The target is the probable chemoreceptor glutamine deamidase CheD 1 from Leptospira interrogans serogroup Icterohaemorrhagiae serovar Lai.

Target sequence: MILEPDTVIDLFLQPGGFYWGKGNIRIRTLLGSCVSICFWHPSLLYGGMAHVMLPFRPSSIHSDDSLNAKYAEDAFQLFFEKLEGFKKQYQIKLFGGASMFSTEEEKLLELKSVRDIGMKNILSIKEHLIRNQLLISSEDLGGFSHRRIFFSLWDGEIYVERPEHT

Starting minibinder: MEEEDESDEEKEKRREKLKEKIRFLIELIVNLVSQLDVIKEAYDEEDDEEDKKELKKFLKSDVKELIKAIKKLIEVLKEYNN

Backbone model:
Amino acid sequence: MILEPDTVIDLFLQPGGFYWGKGNIRIRTLLGSCVSICFWHPSLLYGGMAHVMLPFRPSSIHSDDSLNAKYAEDAFQLFFEKLEGFKKQYQIKLFGGASMFSTEEEKLLELKSVRDIGMKNILSIKEHLIRNQLLISSEDLGGFSHRRIFFSLWDGEIYVERPEHT
Amino acid sequence: MEEEDESDEEKEKRREKLKEKIRFLIELIVNLVSQLDVIKEAYDEEDDEEDKKELKKFLKSDVKELIKAIKKLIEVLKEYNN
């Protein structure tokens, strides 16, 4: 059993941010249409989070040394550098991808479009996982409201809060 | 101003609830501002016409939500000060 540390350092992860680590760190982020990808190694007790904003890098933009997690492709590049060939030992959890920009009519009818940016993020990320033969351990995706995520790097637990509902 | 007087304890509980809402709104505003530059850059650099349309929708919606969040923050701050 892993006990909560006496002191916890909250790390606020901005859109497009990436963090990898361990210890008494709790990664916090606020999600609308963006998707957080969380990797956790349950034996080595470390992992990280990416806050993905967009499913694809625009055709005119090339990847460079200043890599961040704005785009799903780049987020996976960052993770794969950290995983070092042990990728199947990690638990993978996904959060977010809400439809934040739907009309009231679309919300009432629960309509979701494949062109909706939240859905595009979800689909792009799942495509990357399938392509790399990686399984999703759990997910909390879609909907129409914000999620606040708390990812504890001492035990791998993730708490989800819905601030609009509290 | 208020219909009935609040006790000191009730005033403090109300202010704590308002502070939590203020914290959320500030966090939301920071996120929406952070998103503006990324969405705008992606829009400007995108050549596919359909993807460009969706990025424009995303940008417009981000701005609309930002304005709504700022307006709501102002309302909550006024209530906090009362």

The structures and effects described here are computed predictions, and none has been checked in the lab.

## Mutant 1: A42I

The swap A42I, in the binder's first helix, gave a large predicted loss, so the starting design remained the current lead. The alanine had only grazed target L54 and P58. Isoleucine pressed against target P58, I61 and Y71, and the binder shifted on the target. Binder N31 lost its hydrogen bond to the backbone of target L30, binder E41 left target I61, and the salt bridge from binder D51 to target K120 broke. The likely explanation is that a bulky, branched side chain could not fit here without displacing the rest of the interface.

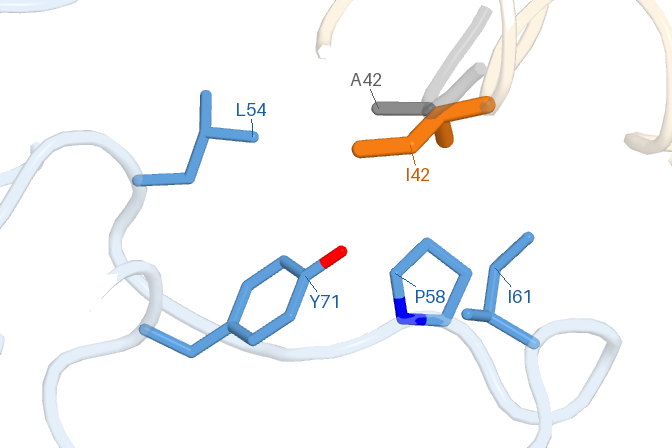
The A42I swap, with the old side chain in gray, the new one in orange and target L54, P58, I61 and Y71 in blue. Only one of the repeated predictions is pictured each time, with dashes for its possible hydrogen bonds; the text goes by what most predictions agree on, which may be fewer bonds.

## Mutant 2: V30I

V30I, also in the first helix, left predicted binding about the same and was not kept. Valine and isoleucine both just brushed target Q14. The extra carbon found nothing new to lean on, which suggests that this position lay at the margin of the interface.

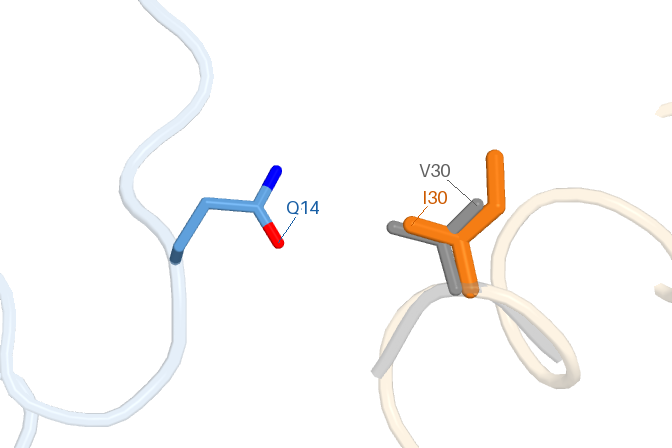
The V30I swap beside target Q14.

## Mutant 3: D47N

In the loop after the first helix, D47N made no appreciable difference to the prediction, and the current lead stayed. The aspartate had a glancing contact with target S59, while the asparagine had no consistent partner. This swap removes a negative charge while roughly preserving shape, so the charge seemed to matter little in this design.

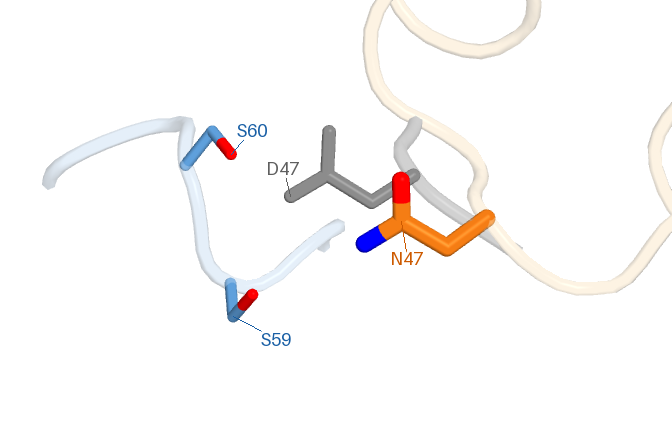
The D47N swap with target S59 and S60.

## Mutant 4: E50D

Shortening an acidic side chain in the second helix with E50D was predicted to be neutral, and the swap was dropped. The glutamate had only skimmed target R115, and the aspartate made no lasting contact.

Elsewhere, binder A42 and E46 settled against target P58, and binder L55 met target L54. In exchange, binder D51 lost its salt bridge to target K120, and binder E54 came away from target R115. These changes may have offset one another.

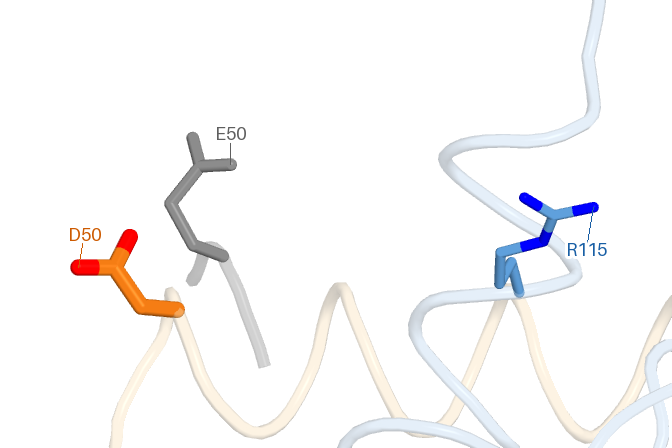
The E50D swap and target R115.

## Mutant 5: E45T

With E45T, at the end of the first helix, the mutant was expected to be a weaker binder than the current lead and was set aside. The glutamate had lain against target P58 and I61, with its backbone hydrogen-bonded to target S60. Threonine kept only the contact with I61. It is shorter, branches close to the backbone and is less at home in a helix, so it probably could neither cover this target loop nor hold the binder's backbone in the same place.

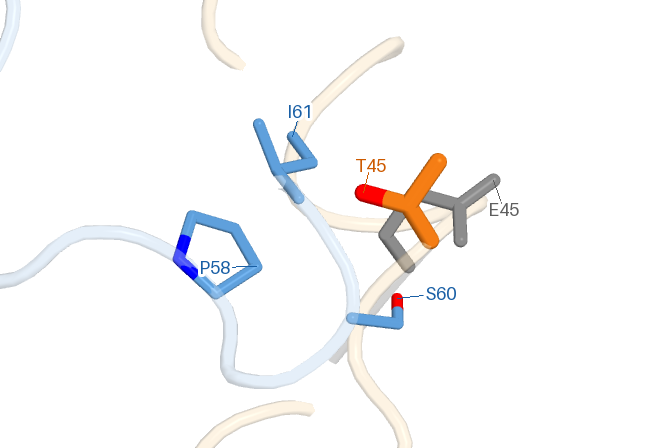
The E45T swap with target P58, S60 and I61.

## Mutant 6: E41Y

One helical turn earlier, E41Y came out level with the current lead in predicted binding and was not adopted. Tyrosine rested on target I61, as glutamate had. Binder A42 gained contact with target P58 and binder L55 with target L54, while binder N31 stopped nestling against target L30. Position 41 apparently had room for a large ring but gained little from it, in contrast to its neighbor 42, where isoleucine had been so costly.

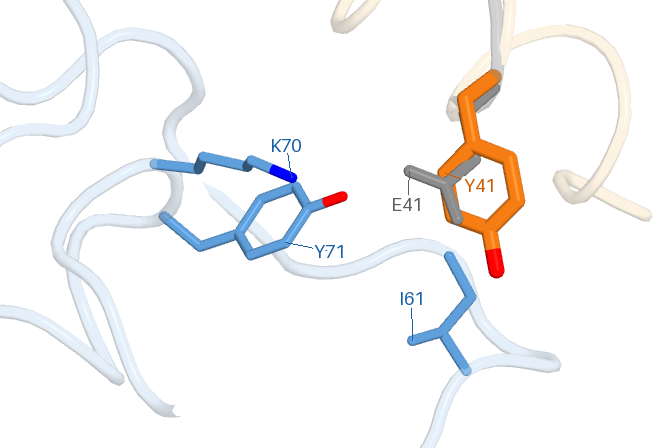
The E41Y swap with target I61, K70 and Y71.

## Mutant 7: N31Y

N31Y, in the first helix, brought a predicted loss and was discarded. The asparagine had sat against target P15 and L30 and formed a hydrogen bond to the L30 backbone. Tyrosine still touched both and also reached target L31, C34 and H51, but its hydrogen bond went to the backbone of target G32 instead. Binder Q35 also lost contact with target P15.

Touching more of the target did not help here. The compact amide and its original backbone bond may simply have fitted this spot better than a bulky ring.

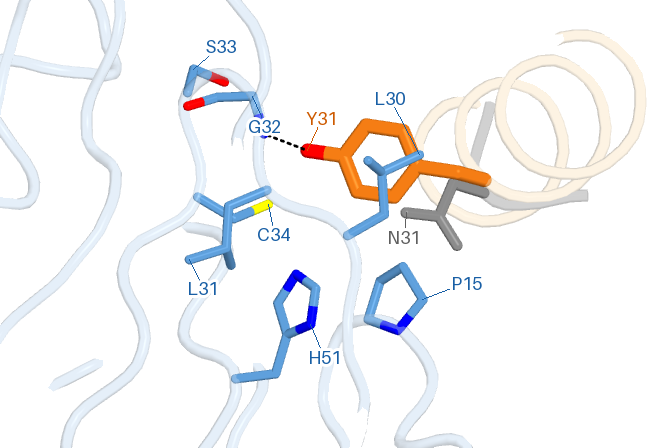
The N31Y swap among target P15, L30, L31, G32, S33, C34 and H51.

## Mutant 8: D62S

D62S, in the second helix, brought a predicted gain, and this mutant became the current lead. Neither aspartate nor serine had a steady contact with the target, so any effect was presumably indirect. Binder Q35 gained a hydrogen bond to target S33, binder I39 met target L54, and binder A42 closed in on target P58. Meanwhile, binder L28 and N31 eased away from target L30, and binder Q35 from target P15.

A smaller, uncharged residue may have let the binder seat itself more comfortably, although the contacts do not establish the cause.

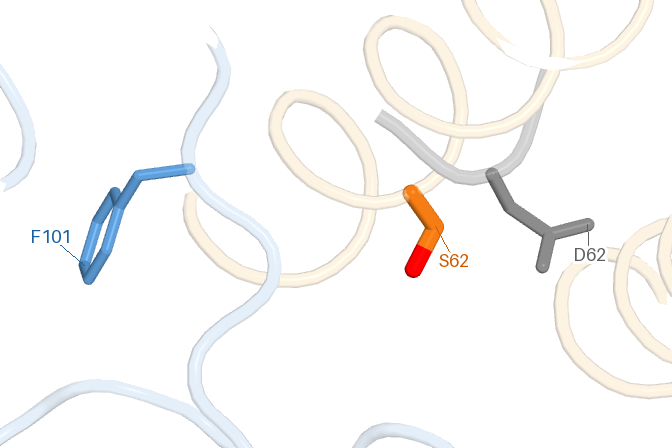
The D62S swap with target F101.

## Mutant 9: E20I

Adding E20I to the first helix of the D62S design left predicted binding essentially unchanged, so the swap was not carried forward. Neither side chain engaged the target. Further along, binder L28 traded target H146 for M100 and F101, binder Q35 gained a hydrogen bond to the backbone of target M53, and binder F24 lost target P163 and E164. The rearrangement had no evident net value, and the new hydrophobic side chain had no target surface to bury.

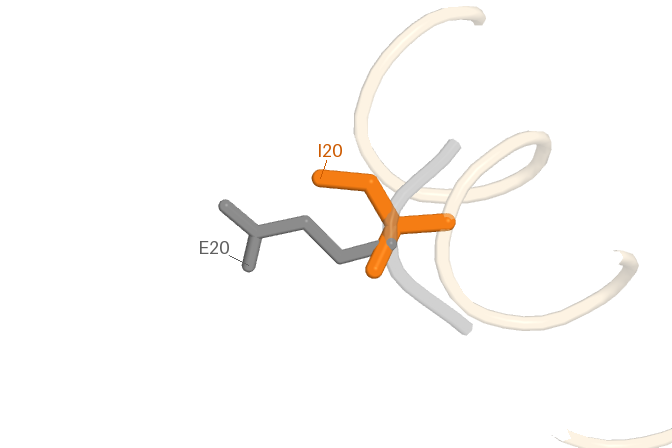
The E20I swap, with no target residue close enough to be drawn.

## Mutant 10: E54L

With E54L in the second helix, the mutant was expected to be a stronger binder. It became the current lead, carrying both D62S and E54L. The glutamate had formed a salt bridge with target K120, whereas leucine lay against both R115 and K120 of the target.

Arginine and lysine carry their charges at the ends of long hydrocarbon stems, which can make good partners for a nonpolar residue. An exposed salt bridge also competes with water and is often worth less than it appears. Covering those stems probably outweighed the lost charge pair.

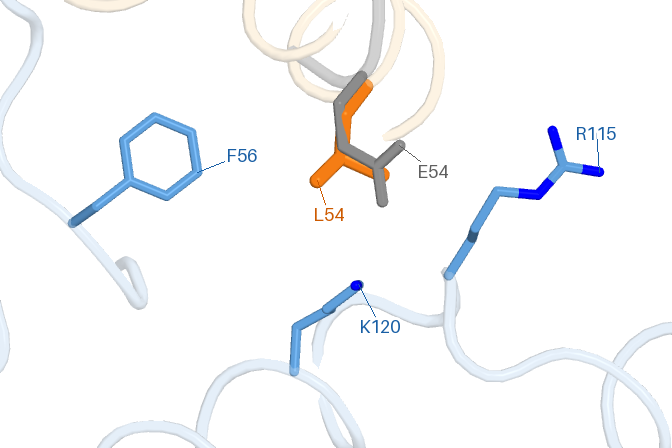
The E54L swap with target F56, R115 and K120.

## Mutant 11: E45H

Back at the end of the first helix, E45H produced neither a predicted gain nor a loss, and the current lead kept its glutamate. Histidine preserved the backbone hydrogen bonds to target S60 and the contact with target I61, while leaning on S60 in place of P58.

Threonine, tried here in the starting design, had lost the bond to S60 and fared worse. Both replacements gave up the negative charge and the P58 contact, so backbone hydrogen bonding looks like the more important job of this position.

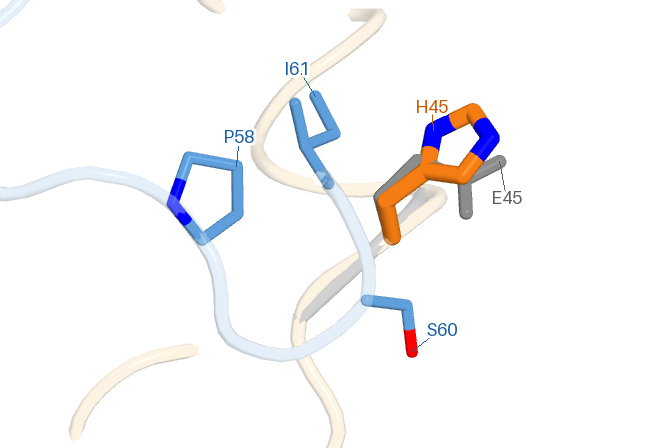
The E45H swap with target P58, S60 and I61.

## Mutant 12: E65K

Predicted binding held steady when E65K reversed a charge in the second helix, and the swap was not retained. The glutamate had rested against target M100, while lysine formed a hydrogen bond to target S99. Binder L28 moved from target H146 to M100 and F101, and binder Q35 bonded to the backbone of target M53. However, binder F24 lost target P163, and binder L55 lost target L54. The position seemed to accept either charge, with the new contacts merely replacing the old.

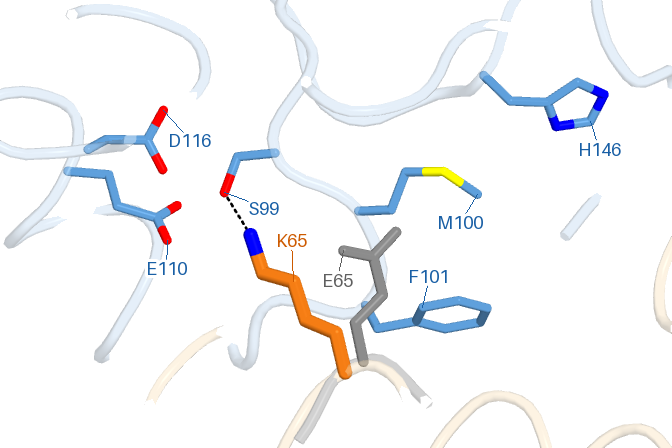
The E65K swap with target S99, M100, F101, E110, D116 and H146.

## Mutant 13: E20I

E20I came up again, now alongside D62S and E54L, and was once more predicted to be neutral. The current lead stayed as it was. As before, neither glutamate nor isoleucine held a contact with the target, supporting the view that this part of the first helix lay outside the binding surface.

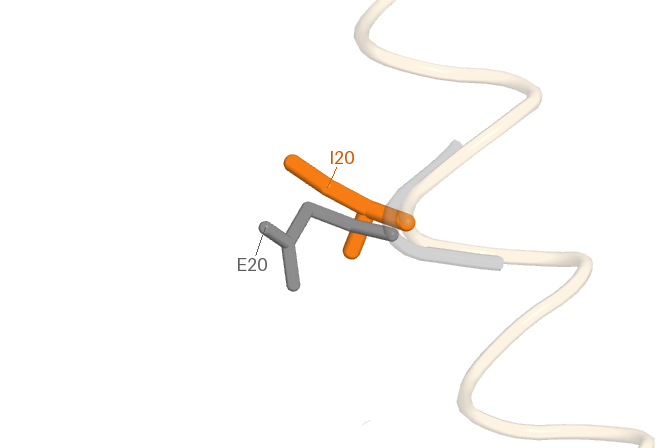
The E20I swap, again with no target residue near enough to show.

## Mutant 14: L28P

L28P, within the first helix, was expected to make a much weaker binder and was rejected. Leucine had touched target L30 and H146, but proline reached only L30. Binder F24 lost target L30 and picked up R148, and binder L55 lost target L54. New contacts from binder I39 to target I117 and from binder L54 to target F56 did not compensate.

Proline lacks the backbone NH needed for helical hydrogen bonding and tends to kink a helix. It probably disturbed the helix that carried much of the interface, in addition to removing a useful hydrophobic side chain.

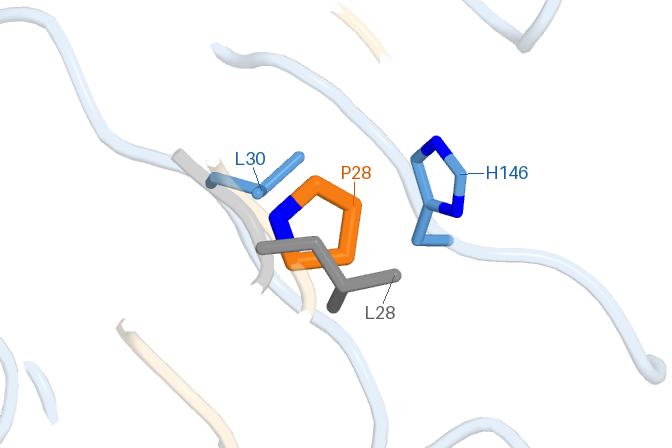
The L28P swap with target L30 and H146.

## Mutant 15: D51R

D51R, in the second helix, had no clear effect on predicted binding and was not kept. Aspartate and arginine both lay against target F56. The starting design's salt bridge from this position to target K120 was already absent in the current lead, which may be why reversing the charge was tolerated.

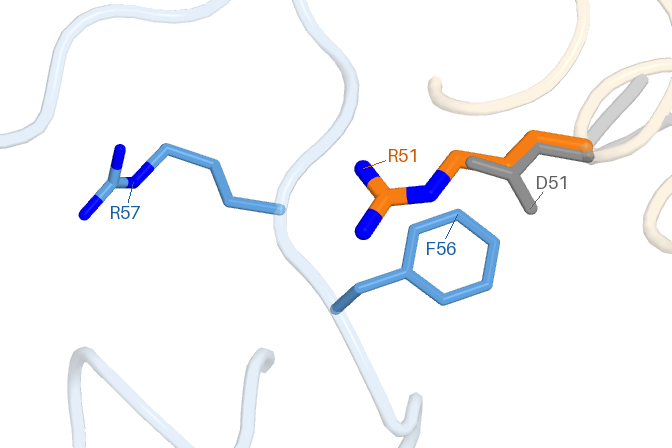
The D51R swap with target F56 and R57.

## What the predictions favor for this target

The best design combined D62S and E54L. It showed a large predicted gain over the start, and its interface was modelled with confidence.

Final sequence: MEEEDESDEEKEKRREKLKEKIRFLIELIVNLVSQLDVIKEAYDEEDDEEDKKLLKKFLKSSVKELIKAIKKLIEVLKEYNN

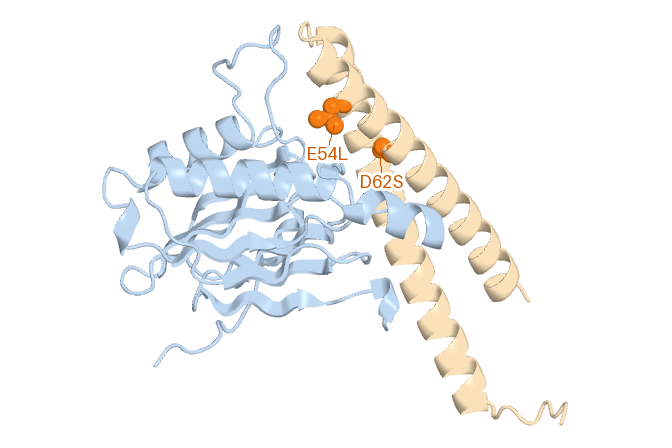
The final complex, with the target in pale blue, the binder in pale orange and the side chains changed by E54L and D62S as orange spheres.

The predictions favor an unbroken first helix that presents binder F24 and L28 to target L30 and H146, with binder E27 forming a salt bridge to target R148. Amides suit the next turns, where binder N31 bonds to the backbone of target L30 and binder Q35 to target S33. Nonpolar binder V38 and I39 then cover target M53 and L54, respectively. Beside the target loop from P58 to I61, the models favor a small residue at binder position 42 and one at 45 that preserves backbone bonding to target S60, as glutamate and histidine did.

On the second helix, the favored design uses hydrophobic side chains. Binder L55 and F58 cover the target surface around L54, F56 and I117, and leucine at binder position 54 is preferred to glutamate against target R115 and K120. Serine is favored over aspartate at binder position 62, apparently for indirect reasons.

The swaps tried at binder positions 20, 30, 41, 47, 50, 51 and 65 made little predicted difference. The models argue against tyrosine at 31 and threonine at 45, and most strongly against proline at 28 and the branched bulk of isoleucine at 42.